Researcher: The target is an ArsR family transcriptional regulator from Parvularculaceae, possibly a single domain of it: MAPQTGRRREQMKKLDNANIKILSLMQENAAMTADEMAEEVGLSASAIQKRLRHLRADGVIERETAILSAEALGGVSLFLVNVQLVRTKHDTIGAFRALMKETDEVLQCFHITGAFDFCLLVAARDTHGYEHFSNRFFTEDNYVARFETSVVLKSVKYGFELPLEHLLSRR

The starting design is a 76-residue minibinder: SSEFERRVEALAARFRAHLAAVPPGDEDKVLRVLASYLFFLRQAERAAGLGPDEQEEVIETGERFIRRIERMLREN

Here is the predicted structure of the unmutated complex.
Amino acid sequence: MAPQTGRRREQMKKLDNANIKILSLMQENAAMTADEMAEEVGLSASAIQKRLRHLRADGVIERETAILSAEALGGVSLFLVNVQLVRTKHDTIGAFRALMKETDEVLQCFHITGAFDFCLLVAARDTHGYEHFSNRFFTEDNYVARFETSVVLKSVKYGFELPLEHLLSRR
Amino acid sequence: SSEFERRVEALAARFRAHLAAVPPGDEDKVLRVLASYLFFLRQAERAAGLGPDEQEEVIETGERFIRRIERMLREN
Repeated sequence: MAPQTGRRREQMKKLDNANIKILSLMQENAAMTADEMAEEVGLSASAIQKRLRHLRADGVIERETAILSAEALGGVSLFLVNVQLVRTKHDTIGAFRALMKETDEVLQCFHITGAFDFCLLVAARDTHGYEHFSNRFFTEDNYVARFETSVVLKSVKYGFELPLEHLLSRR
Repeated sequence: SSEFERRVEALAARFRAHLAAVPPGDEDKVLRVLASYLFFLRQAERAAGLGPDEQEEVIETGERFIRRIERMLREN
């Protein structure tokens, strides 16, 4: 651990072009094999596998999971919620974040600037289910002063793929 | 002294056990267990005067929080 810590952090901050390409391919298709990536990246399959192990170990690849379609499943509705907290308590932000982390219905929770403190993506079976959820969770007892809900009519684009070549390429 | 009160106490004991199991100094995990537990207790207090459907929902909420906590504690 100790002999490599400084070098590992430095290498993680300075991703080379091969790692950027590997990560981009992973975001497009995580089932892509090392042999398939090798052709695209210009490295051997064993070099690709070694780089992937490093990227996972360093936490650059945090998780690998499936993205499901709410529309294809049916009976899953999405709601965007802006939440403003009560201002008179010193630790309300931390407490609210902790509750949201443990609340299954909350798919995303962003601490934001502006008039609201948080923007959430919430899943419920339907608008009735959402209303029931919000009456239980978005209360003054849970530090919420007010909230505003938008029903998601269609998920036109859904995902968190980072455009790595655009964001991290040299100028 | 109802079945609901017995189930609430059983879950509360599980929350307390998990809170005690969080490694010292892991403030994020402590706060996550505590926030879930306090929310559960507040829901249970409100539901004590309500019907069985509301009470069962509180129990289910507590069970779901417990499952998430157990998953979290298995992770590093």

Modeller: Every structure and every effect on binding here is computed, not measured.

Researcher: How does D28E/F39A in the binder change binding?

Modeller: It is predicted to erode binding severely. Both positions are in the binder's second helix. D28 forms a salt bridge with target K101, while F39 rests against target L99, R136, F137 and N142. The variant has no reliable placement on the target. Losing the aromatic ring plausibly leaves a hollow in the interface, though the longer acid at 28 may contribute. The starting design stays.

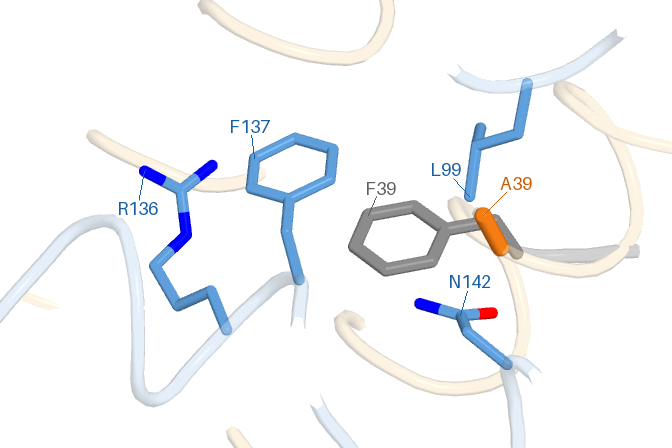
F39A beside target L99, R136, F137 and N142, with the old side chain gray, the new one orange and target residues blue. Dashes in these pictures mark polar contacts in a single prediction; the discussion ignores those that don't recur across predictions.

Researcher: What does R32L/A35L do to affinity?

Modeller: It sharply reduces predicted affinity, and no convincing complex emerges. In the second helix, binder R32 lies along target A98, K101 and E102 and pairs with the charge of E102. Binder A35 sits against target A98 and L99. Leucine cannot form that salt bridge, and it may be too bulky for the alanine's space.

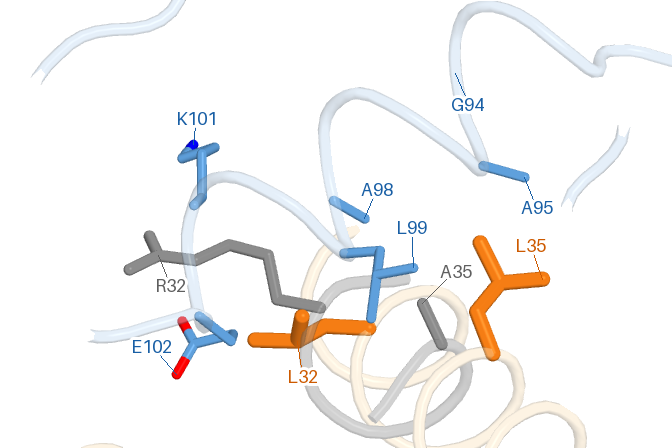
R32L/A35L near target A98, L99, K101 and E102.

Researcher: Which way does F39Q/R42N shift affinity?

Modeller: Downward, and steeply, in the prediction. Binder R42, a helical turn beyond F39, leans on target D141 and hydrogen bonds to N142. With no dependable model of the complex, I can only infer that asparagine falls short of that loop, or that polar glutamine is a poor partner for target L99 and F137.

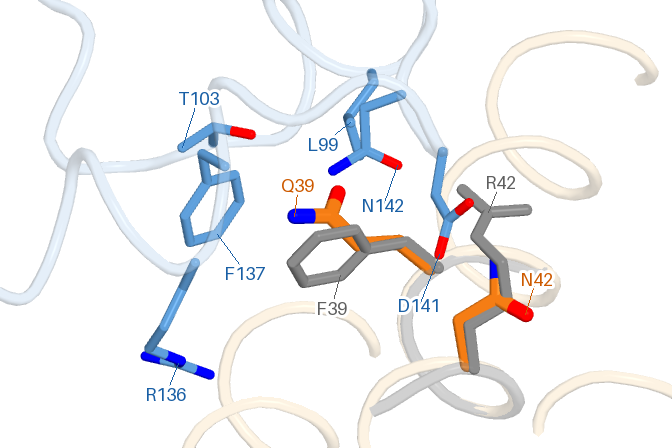
F39Q/R42N overlaid on the earlier design's pose, near target L99, F137, D141 and N142.

Researcher: Does L31Q/T61E compromise binding relative to the running best?

Modeller: No, it is a predicted improvement and becomes the running best. Binder L31, in the second helix, nestles against target G94 and A98, whereas Q31 only grazes them and A95. In the third helix, T61 hydrogen bonds to target R136. E61 makes that a salt bridge and also rests on target F137.

There are apparent costs: E61 is near the negative target E105, binder R46 is now near the positive R136, and binder E57 stops lying against R136. The new charge pair may outweigh these, but the two replacements cannot be credited separately.

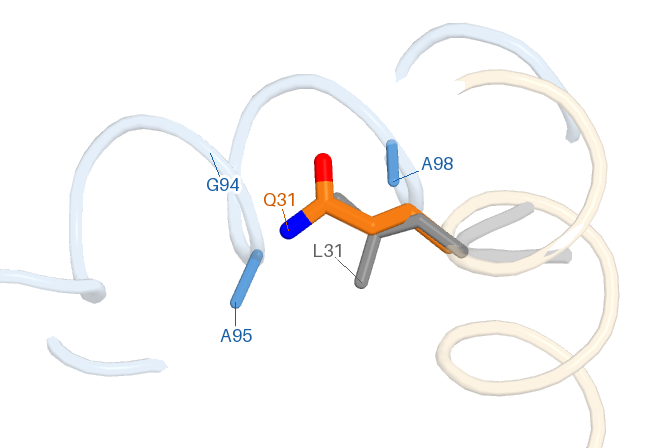
L31Q beside target G94, A95 and A98.

Researcher: Does R68S/E75W weaken the interaction?

Modeller: Yes, the modelled interaction is much weaker. Binder R68, in the third helix, hydrogen bonds to the backbone of target K101, touches E102 and forms a salt bridge with D104. S68 has only a hydrogen bond to E102. Binder E57 also loses its packing against target H132, although E61 is no longer close to E105. Position 75 makes no lasting contact with either side chain. Losing the link to D104 may matter, but the tryptophan could act indirectly.

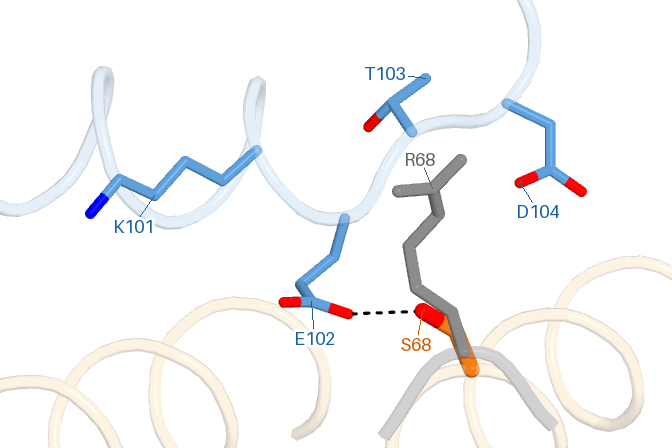
R68S beside target K101, E102, T103 and D104.

Researcher: Is the S36I/R42Y variant a better binder than the running best?

Modeller: No, it is predicted to be far poorer, with no settled binding position. Binder S36, in the second helix, just brushes target L99 and E102, so branched isoleucine might crowd them. Tyrosine at 42 swaps a flexible, positive side chain for a rigid ring beside target D141 and N142. Either could be responsible.

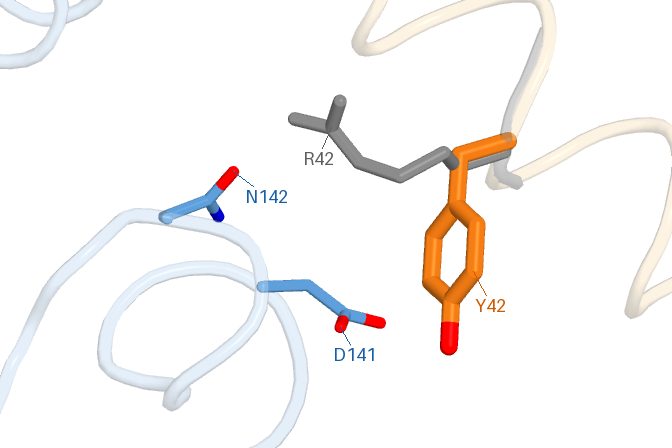
S36I/R42Y overlaid on the earlier design's pose, showing R42Y by target D141 and N142.

Researcher: How does S36E/E54D change binding?

Modeller: It greatly erodes predicted binding, leaving the placement uncertain. Glutamate at 36 would bring bulk and negative charge close to target E102. Binder E54, in the third helix, only skims target H132, and aspartate shortens it. Crowding or repulsion at 36 is plausible, but such light contacts do not settle the cause.

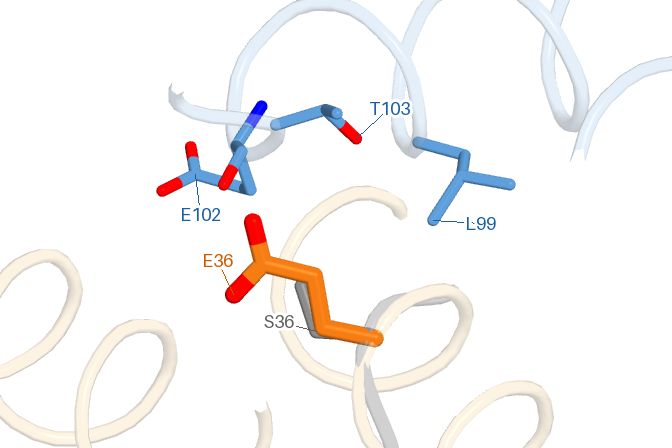
S36E overlaid on the earlier design's pose, near target L99, E102 and T103.

Researcher: What does R32E/E61L do to affinity?

Modeller: It reduces computed affinity drastically, and the complex cannot be placed with confidence. Binder R32 sits close to the positive target K101, which an acid might suit, but E32 would also face target E102, the arginine's salt-bridge partner. Meanwhile, L61 cannot pair with target R136. Giving up both charge pairs probably costs more than any relief from like charges.

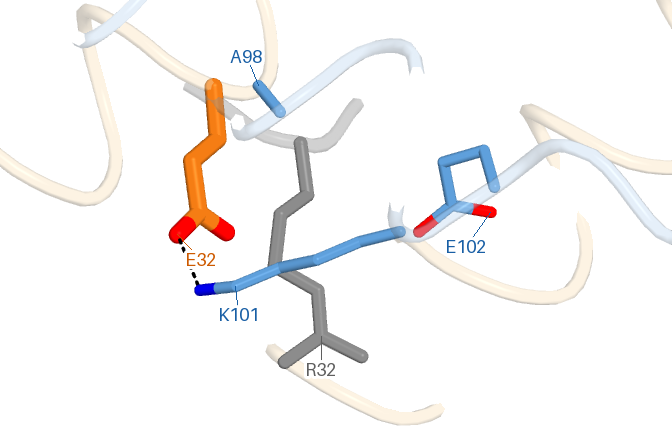
R32E beside target A98, K101 and E102.

Researcher: In which direction does Q31Y/M72I move affinity?

Modeller: Down, by a wide predicted margin. Binder Y31 makes a hydrogen bond to target D91 in place of the glutamine's light touch on G94, A95 and A98. At 72, in the third helix, methionine and isoleucine both merely graze target E102. These contacts do not explain the drop.

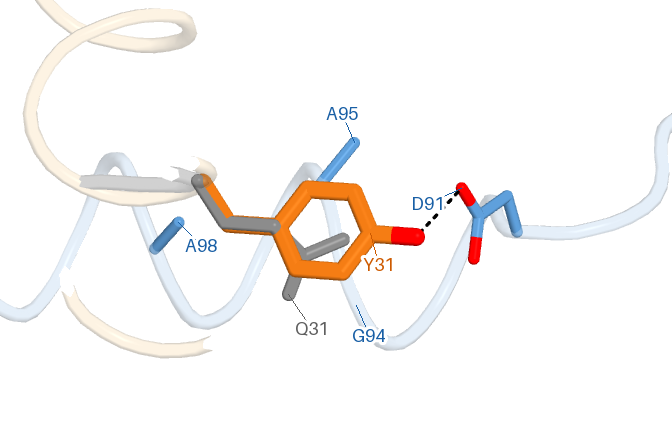
Q31Y beside target D91, G94, A95 and A98.

Researcher: Does E61F/R64P compromise binding relative to the running best?

Modeller: Yes, badly, according to the prediction. Binder F61 still lies against target R136 and F137, but without the salt bridge. R64, in the third helix, pairs with target D104 and E105, whereas P64 makes no lasting contact. Proline also lacks the backbone hydrogen that a helix needs and may distort it. Binder R46 is no longer close to R136, but that evidently does not compensate.

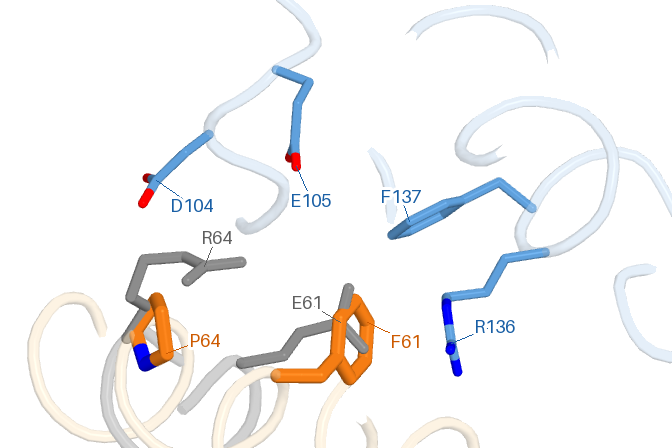
E61F/R64P near target D104, E105, R136 and F137.

Researcher: Does R32W/A35R weaken the interaction?

Modeller: Yes, it is expected to weaken it greatly, and no credible arrangement emerges. Tryptophan at 32 cannot replace the charge pairing with target E102. Arginine at 35 puts a long, charged side chain where a methyl group meets target A98 and L99. As with leucine there, lack of room is a reasonable guess, although both variants also change R32.

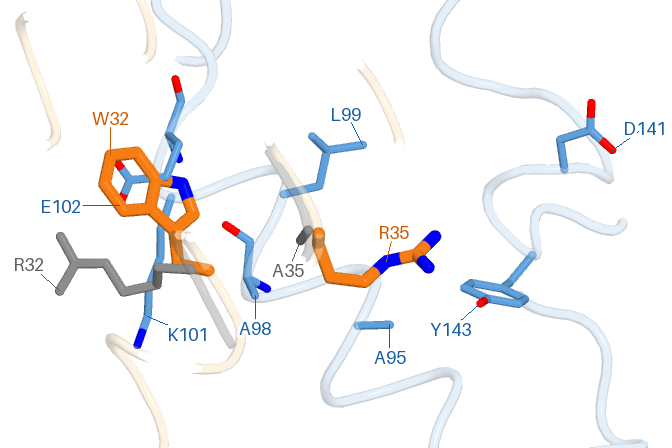
R32W/A35R overlaid on the earlier design's pose, near target A98, L99, K101 and E102.

Researcher: Is R32Q/E54Y a better binder than the running best?

Modeller: No, it is a much poorer one in the prediction, without a trustworthy bound structure. Glutamine at 32 can hydrogen bond, but it is shorter than arginine and offers target E102 no charge. Tyrosine at 54 adds a ring where the binder hardly meets target H132. The lost salt bridge is a likely factor, though the ring could interfere too.

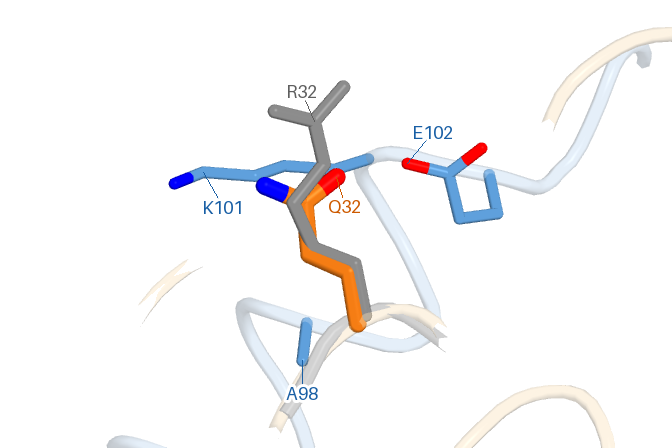
R32Q overlaid on the earlier design's pose, near target A98, K101 and E102.

Researcher: How does R32E/F65H change binding?

Modeller: It erodes modelled binding heavily, and the binder finds no definite position. E32 again would set an acid against target E102. Binder F65, in the third helix, presses against target L99, E102 and F137, sharing the hydrophobic patch with F39. Histidine is smaller and more polar, so it probably covers that patch less well.

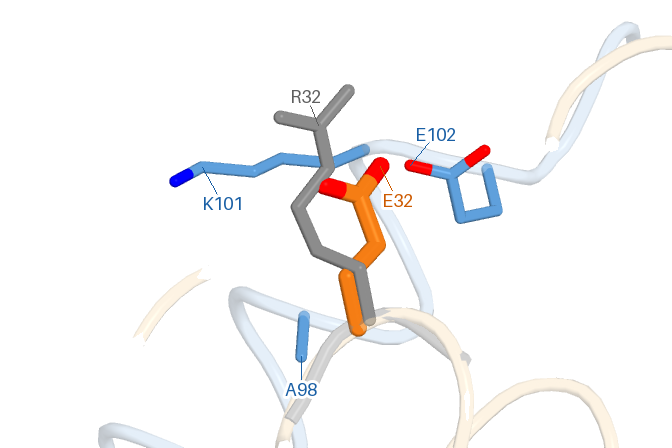
R32E overlaid on the earlier design's pose, beside target A98, K101 and E102.

Researcher: What does S1P/R68N do to affinity?

Modeller: It raises predicted affinity, and this variant becomes the running best. Position 1, at the binder's tip, has no lasting target contact before or after. N68 gives up the arginine's salt bridge to target D104 and its bond to the K101 backbone, and instead hydrogen bonds to D104 and the E102 backbone. A positive charge therefore seems dispensable here. Unlike serine, asparagine keeps a link to D104, which may matter, but the proline's share of the gain is unknown.

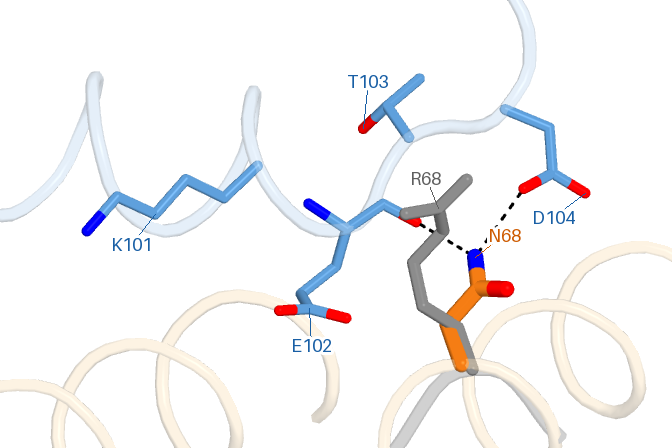
R68N beside target K101, E102, T103 and D104.

Researcher: Which way does R32H/R42E shift affinity?

Modeller: Strongly downward, as computed, with no reliable complex. Histidine at 32 is short and mostly neutral, a doubtful substitute for arginine opposite target E102. Glutamate at 42 would bring negative charge next to target D141. Both changes remove a positive side chain that faces an acid.

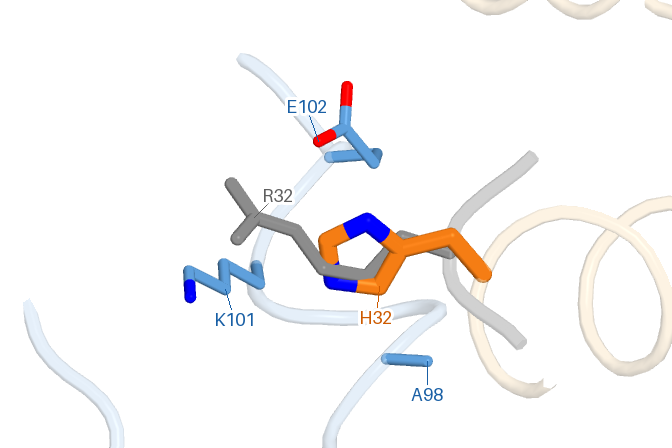
R32H beside target A98, K101 and E102.

Researcher: Does E9A/D28E compromise binding relative to the running best?

Modeller: Yes, the predicted loss is large, and the placement becomes unclear. Binder E9, in the first helix, makes no sustained contact with the target. E28 retains the charge that pairs D28 with target K101 and adds just one methylene. The contacts offer no clear explanation. Both variants carrying D28E fare badly, so length may matter, but neither tests it alone.

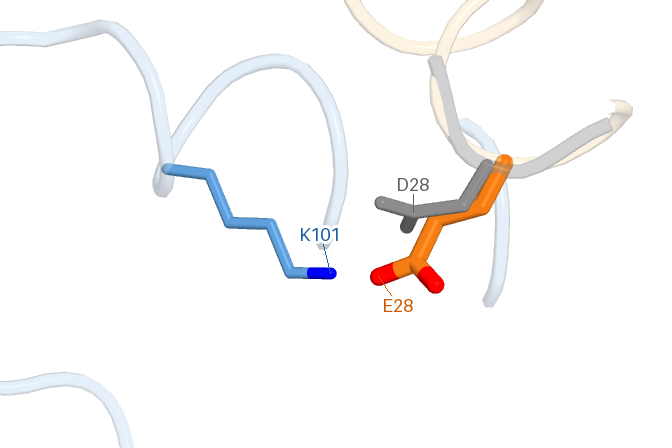
D28E overlaid on the earlier design's pose, near target K101.

Researcher: Does R32N/R42N weaken the interaction?

Modeller: Yes, the prediction is far weaker, again without a well-defined complex. Asparagine is neutral and much shorter than arginine. At 32 it probably cannot stretch along target A98, K101 and E102, and at 42 it may not reach D141 and N142.

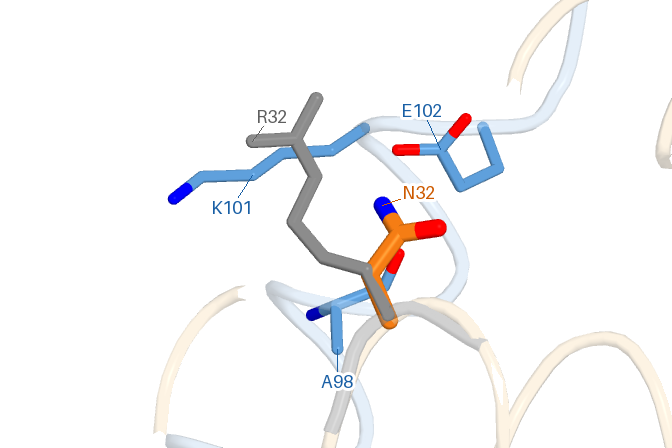
R32N overlaid on the earlier design's pose, near target A98, K101 and E102.

Researcher: Which design is best overall?

Modeller: The one carrying S1P/L31Q/T61E/R68N: PSEFERRVEALAARFRAHLAAVPPGDEDKVQRVLASYLFFLRQAERAAGLGPDEQEEVIEEGERFIRNIERMLREN

It is predicted to bind far better than the starting design, with a confidently modelled interface. In this complex, binder Q31 hydrogen bonds to target D91.

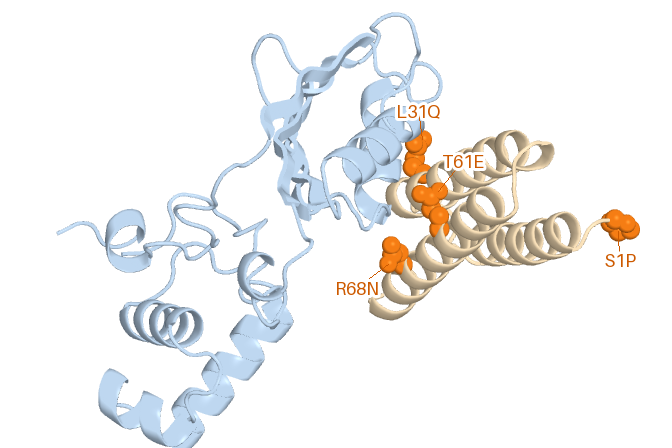
The whole final complex, with the target pale blue, the binder pale orange and side chains that differ from the start as orange spheres.

Researcher: What does this target want from a binder?

Modeller: The predictions favor a hydrophobic center ringed by matched polar groups. Binder F39 and F65 cover target L99 and F137, with small A35 against A98 and L99. Around them, binder D28 pairs with target K101, R32 with E102, E61 with R136, and R64 with D104 and E105. Binder R42 reaches target D141 and N142, and E57 hydrogen bonds to H132. Neutral amides serve at 31 and 68, bonding to target D91 and D104 respectively.

The predictions disfavor replacing R32 or R42, shrinking or polarizing the phenylalanines, enlarging 35 or 36, removing the acid at 61 and putting proline at 64. Even the conservative D28E deserves caution. Every replacement comes paired with another, so these preferences are inferences, best supported where different variants agree, as at R32 and R42.